Client: The target is a DUF4156 domain-containing protein from a Burkholderiaceae bacterium: MKKPTKLLLGLMCATPLVASAVTHYTVAHTRIHGQDVIIFPVSGKMKAVPSSDKEALVRGLTRCANSAGLSGRAVIAWPNHNGTVGAYGPKKVIPHFETINMNWVTQRVNKKLACD

The starting nanobody, numbered sequentially along its chain, is: QVQLQESGGGLVQAGESLRLSCAASGGTLIIAVMGWFRQAPGKEREFVASINLDSGRTYAMDFVKGRFTISRDNSKNTLYLQMNSLKPEDTAVYYCAASNDYDRIRSAEWVAYWGQGTQVTVSS

Backbone model:
């Protein structure tokens, strides 16, 4: 099986406008409290993003990860100024993020994704 | 969509200085770290320096420590590399790099975004 996530189109006249729609991530695919998750570390600027926008992002990231063969649900995780971790994703796993720092996440990064 | 555009490369004599710039557009909520790599003729890309965009903490490899300084302009999403006391062995294509993961910027394999590169040539 080849890389499951692709650009919208094949490879015709490679114009930057289609190729530039792909967003690349490094992610931690792991299991927390019996649930598979795909953790996306992101900028601390994410803290100020409205919850509805975080929800839409997490839904899209989940679809992308699942299309790439990674089971589970997406979690976005960001560093707070005080060294704690903010997170948005399935409620079952969120309490775990209250007990870690970003080092825990970055040490578990193990996959690369390309998302449309 | 994240795009990285380098500028500031050129030809200089040993001992001189150059300042490289990298303008980042898109992805400000995703990109958490930026850095510089270089690739000398016949060699693999090697990591030079990085800056954590949330904390401002920097890291540079020993071979450039004290000579190169990485910094940023928060208001413009621009990354800089100030290169002082340049040596012929600093001759390389310099690449701007970015990632959503702070620790995985130092290995070329894990870099999420690359610029197109800017040539730096240091003559004796």

Consultant: All structures here, and all verdicts on whether a swap alters binding, are computed rather than measured.

Client: The first candidate is D103L, in the binder's CDR3. The aspartate lies against target T106 and hydrogen-bonds to it. What happens?

Consultant: Predicted affinity rises, and this becomes the template, the design that later swaps build on. Leucine gives up the hydrogen bond but still rests on T106, suggesting that a nonpolar contact is enough here.

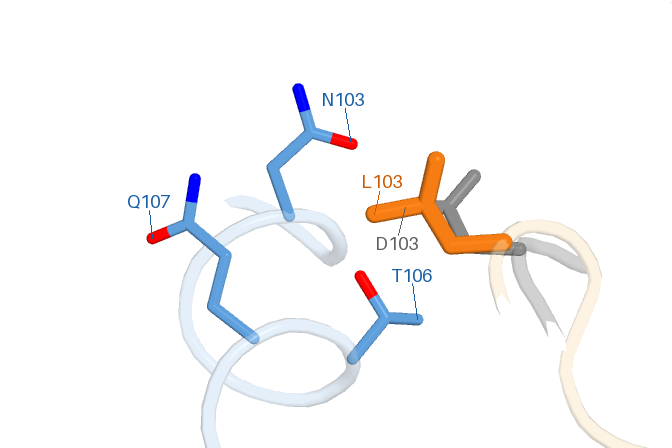
D103L beside target N103, T106 and Q107, with the old side chain gray, the new one orange and target residues blue. The close-ups each come from a single predicted structure, whose polar contacts are dashed; the discussion ignores those that don't recur across predictions.

Client: In CDR1, L29 touches target K45 and V49 and makes a backbone-to-backbone hydrogen bond with S43. What about L29F?

Consultant: Predicted affinity is about the same, so the template keeps leucine. Phenylalanine preserves those contacts and adds target M46. There seems to be room for a ring, but little reward.

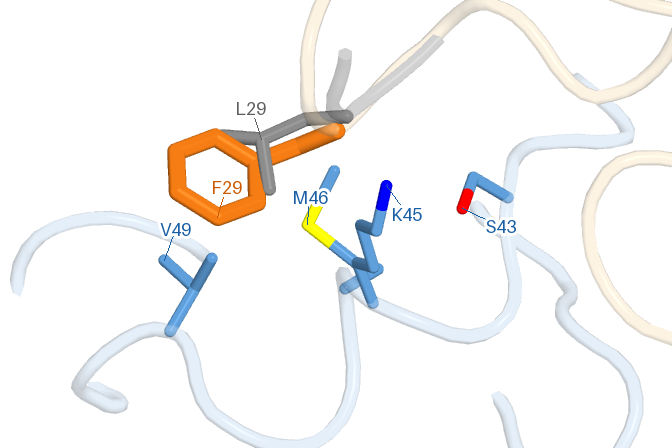
L29F with target S43, K45, M46 and V49.

Client: Back in CDR3, D101 sits against target P41, T106 and V109. How does D101Y fare?

Consultant: It is far inferior by the score. The candidate cannot be placed reliably on the target, so its contacts are unknown. Tyrosine may be too bulky for the space.

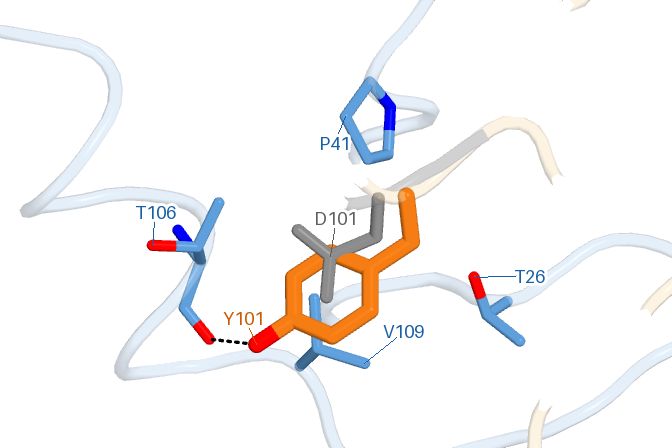
D101Y with target T26, P41, T106 and V109.

Client: And D101H, replacing the same aspartate?

Consultant: Predicted affinity falls steeply. Histidine still meets target P41, T106 and V109 and adds a hydrogen bond to the T106 backbone, so the contacts don't explain the drop. Taken with tyrosine, it hints that rings fit poorly here.

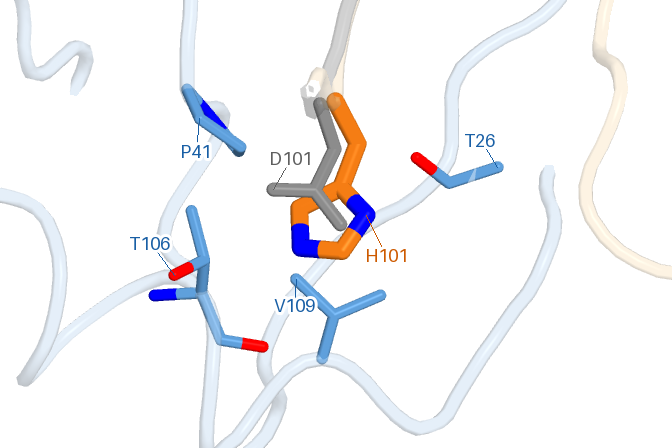
D101H with target T26, P41, T106 and V109.

Client: S99, also in CDR3, only grazes target T26. What does S99P do?

Consultant: The predicted effect is strongly negative, and no trustworthy binding arrangement emerges. Proline restricts the backbone and removes its amide hydrogen, which could distort the loop even from a position with little direct contact.

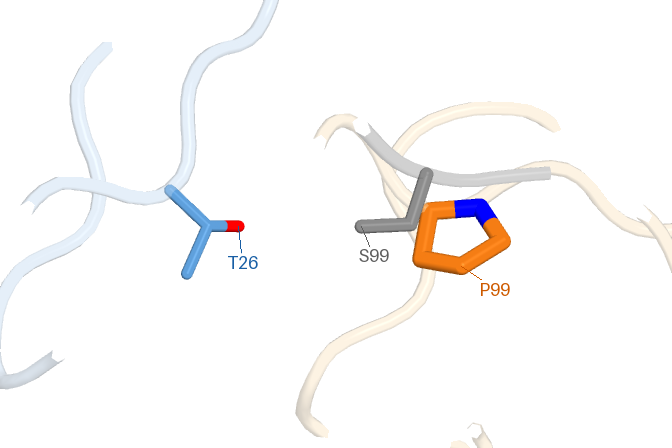
S99P with target T26.

Client: At the end of CDR3, Y113 leans on target H24 and hydrogen-bonds to its backbone. What about Y113I?

Consultant: Predicted affinity is much lower. Isoleucine finds no lasting contact. Binder I30 picks up target V42 and the binder's V111 backbone bonds to target K112, but binder L29 loses its bond to target S43. Tyrosine's reach and hydroxyl may help seat the whole nanobody.

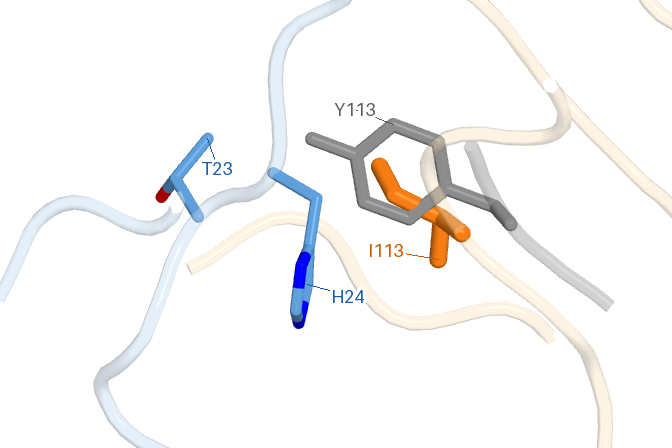
Y113I with target T23 and H24.

Client: I30V shortens a CDR1 side chain that rests on target T23 and Y25. How does it compare with the template?

Consultant: It is far inferior by the score. Valine keeps Y25 but trades T23 for target V42, while binder L29 loses both target V49 and the bond to S43. The shorter side chain probably lets the loop shift.

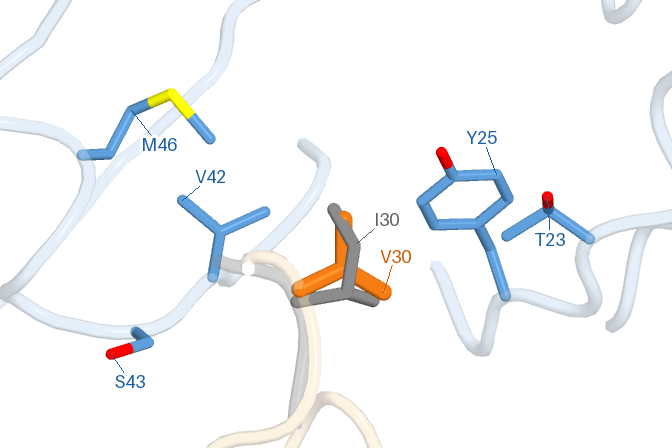
I30V with target T23, Y25, V42, S43 and M46.

Client: What of L29I, replacing the leucine that meets target S43, K45 and V49?

Consultant: Predicted affinity falls. Isoleucine touches target K45, M46 and V49 but lacks the S43 backbone bond. Binder I30 and L103 gain target V42 and Q107 respectively, while binder W110 loses target V109. Leucine and phenylalanine both keep the bond, so branching next to the backbone may be the problem.

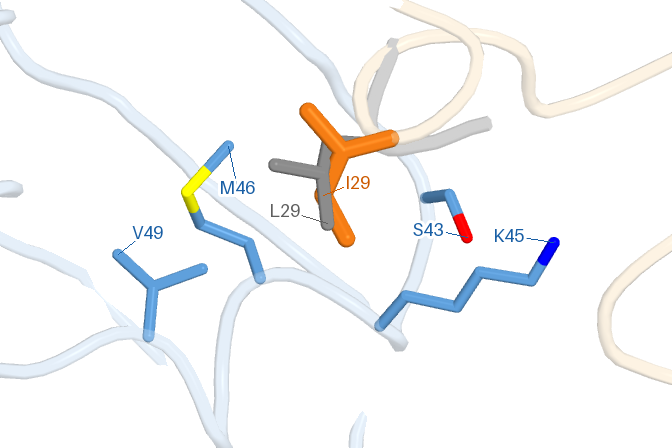
L29I with target S43, K45, M46 and V49.

Client: In CDR2, D54 contacts target S43 and P79 and hydrogen-bonds to the G44 backbone. What follows from D54K?

Consultant: The predicted effect is strongly negative, with no dependable model of the complex. Lysine is longer, oppositely charged and unable to accept a hydrogen bond as aspartate does. Nearby target K45 might also repel it.

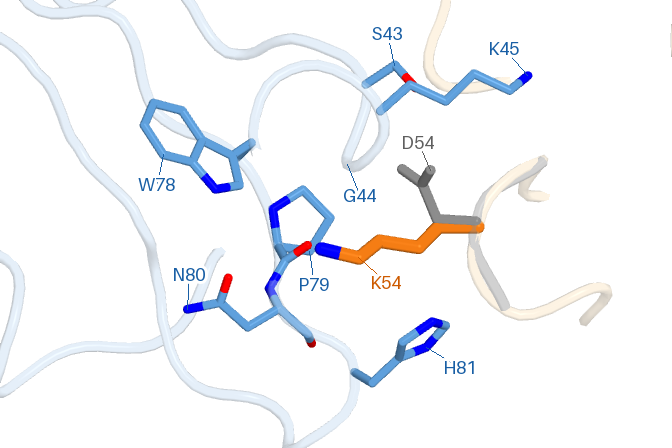
D54K, overlaid on the earlier design's pose, with target S43, G44, K45, W78, P79, N80 and H81.

Client: This candidate combines S99G, D101L and Y102L in CDR3. S99 brushes target T26, D101 meets target P41, T106 and V109, and Y102 just reaches T106. What is the result?

Consultant: Predicted affinity is far lower, and the binder's placement is uncertain. Glycine may loosen the loop, or the leucines may remove useful polar groups, but the effects cannot be separated.

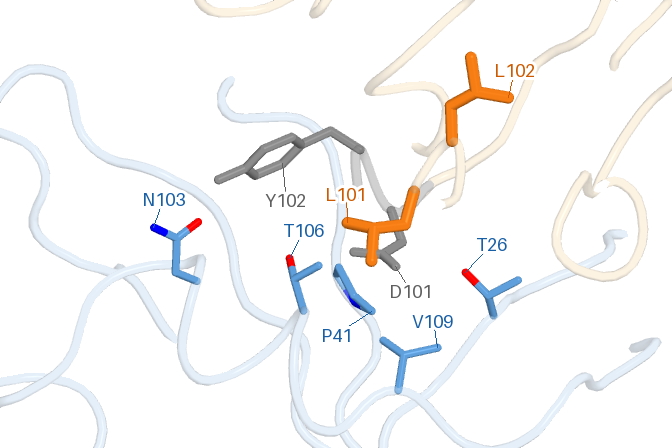
D101L and Y102L with target T26, P41, N103, T106 and V109.

Client: How about T28I, D101N and R104L together? In CDR1, the T28 backbone bonds to target S43. In CDR3, D101 touches target P41, T106 and V109, while R104 lies against V109 and bonds to its backbone.

Consultant: The predicted effect is neutral, and the template stands. I28 touches target K45, N101 touches target P41 and bonds to T106, and L104 rests on target T106 and V109 without arginine's bond. Gains and losses may cancel, or each may be small.

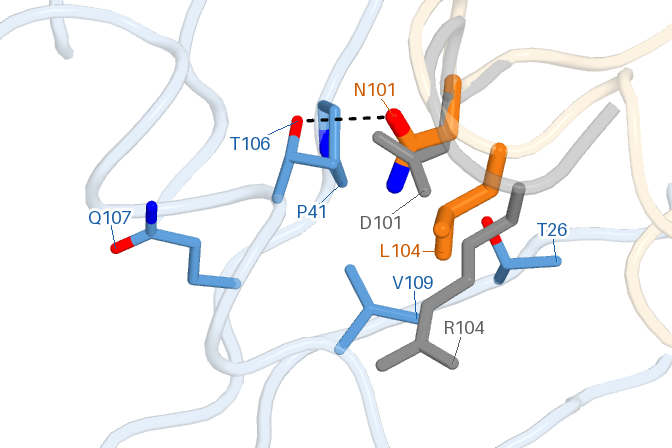
D101N and R104L with target T26, P41, T106, Q107 and V109.

Client: And Y102R alone, where the CDR3 tyrosine only skims target T106?

Consultant: It is inferior by the score. Arginine hydrogen-bonds to target N103, and binder I30 gains target V42, neither of which accounts for the decline. Perhaps an uncharged ring suits this site better than a flexible, charged chain.

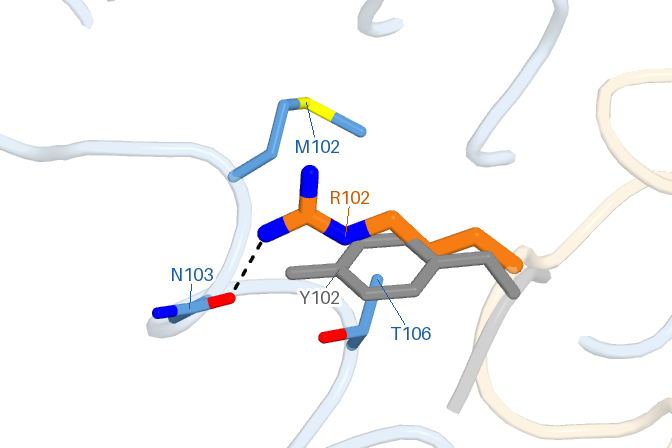
Y102R with target M102, N103 and T106.

Client: A112, in CDR3, touches target H24. What does A112L bring?

Consultant: Predicted affinity is higher, and the swap joins D103L in the template. Leucine spans target H24, Y25 and T26, probably covering a stretch of strand that alanine is too short to reach.

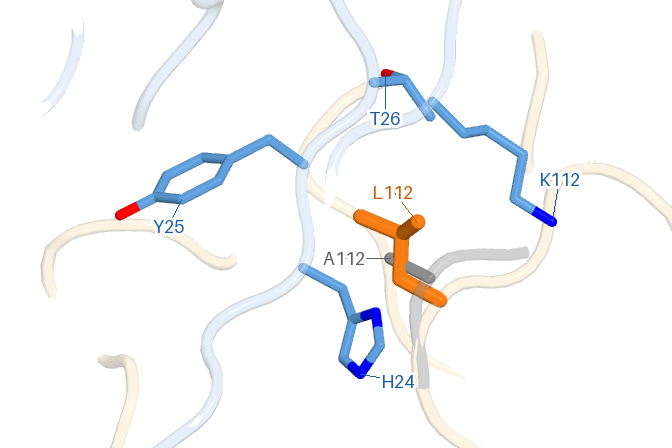
A112L with target H24, Y25, T26 and K112.

Client: In this template, L103 makes only glancing contact with target T106. What if L103D restores the aspartate?

Consultant: Predicted affinity is essentially unchanged, so leucine stays. Aspartate regains the hydrogen bond to T106. Leucine's earlier advantage apparently depends on the surrounding sequence, so it is weak evidence that this position needs a nonpolar residue.

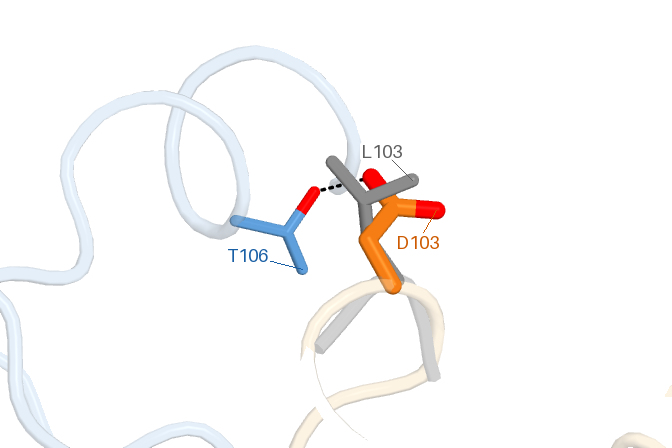
L103D with target T106.

Client: N100, in CDR3, rests on target P41 and hydrogen-bonds to the T26 side chain and the backbones of T26 and P41. How does N100G do?

Consultant: Predicted affinity falls sharply. Glycine makes only faint contact with target T26, P41 and V42. Losing the amide's hydrogen-bond network is the likely cause, perhaps along with a floppier loop.

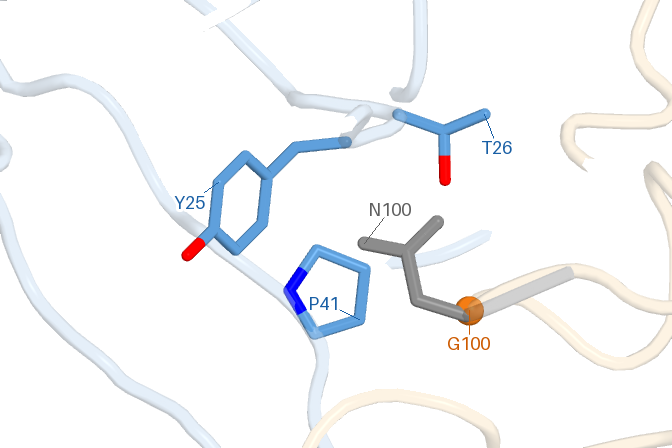
N100G with target Y25, T26 and P41.

Client: What about T28I, A32S and D101N together? In CDR1, T28 now grazes target S43 and K45, and A32 grazes target V42 and S43. In CDR3, D101 lies against target T106 and V109.

Consultant: The predicted effect is positive, and all three enter the template. The I28 backbone bonds to target S43, which S32 touches lightly. N101 meets target T26, T106 and V109 and bonds to the T106 backbone, while binder N100 now rests on T26. Both loops may sit more snugly, but no single swap can take the credit, and T28I and D101N also appear in the earlier neutral combination.

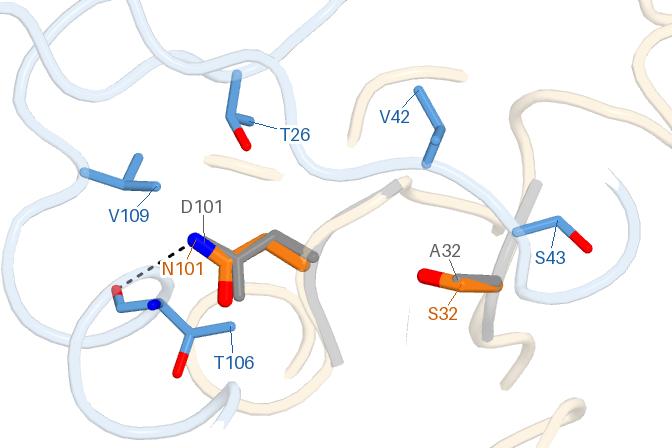
D101N and A32S with target T26, V42, S43, T106 and V109.

Client: Which design is best overall?

Consultant: The one carrying T28I, A32S, D101N, D103L and A112L. Its predicted affinity is far higher than the starting design's, and its interface is modelled with confidence: QVQLQESGGGLVQAGESLRLSCAASGGILIISVMGWFRQAPGKEREFVASINLDSGRTYAMDFVKGRFTISRDNSKNTLYLQMNSLKPEDTAVYYCAASNNYLRIRSAEWVLYWGQGTQVTVSS

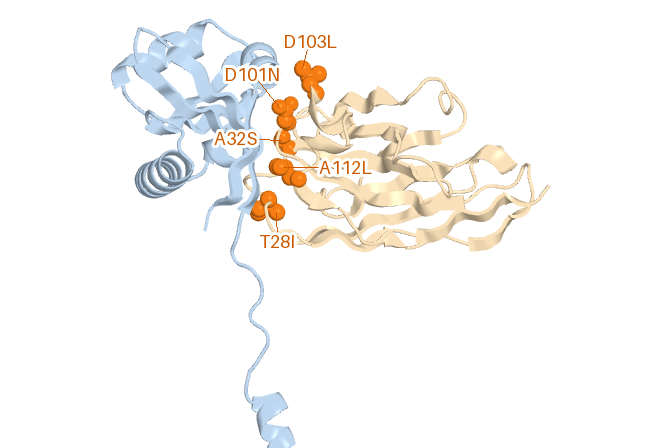
The whole final complex, with the target pale blue, the binder pale orange and side chains that differ from the start as orange spheres.

Client: So what does this target want from a binder?

Consultant: The predictions favor hydrogen bonds to its backbone, flanked by well-fitted nonpolar side chains. In CDR3, that means asparagine at 100 for target T26 and P41, and a compact polar residue, aspartate or asparagine, at 101 beside target T106 and V109. Leucine at 112 and tyrosine at 113 cover the target strand around H24. Tyrosine is preferred over arginine at 102 and, in the final design, reaches target M102, N103 and T106. Position 103 seems more forgiving. Binder W110 lies across target T26 and V109 through K112, though no swap tests it.

In CDR1, the predictions favor leucine or phenylalanine at 29, keeping the backbone bond to target S43, and isoleucine at 30 against target T23 and Y25. In CDR2, they favor aspartate at 54 beside target G44.

They argue against rings at binder position 101, proline at 99, glycine at 100, lysine at 54 and isoleucine at 113. Even conservative swaps such as L29I and I30V are disfavored, so side-chain shape appears to matter as much as chemical class.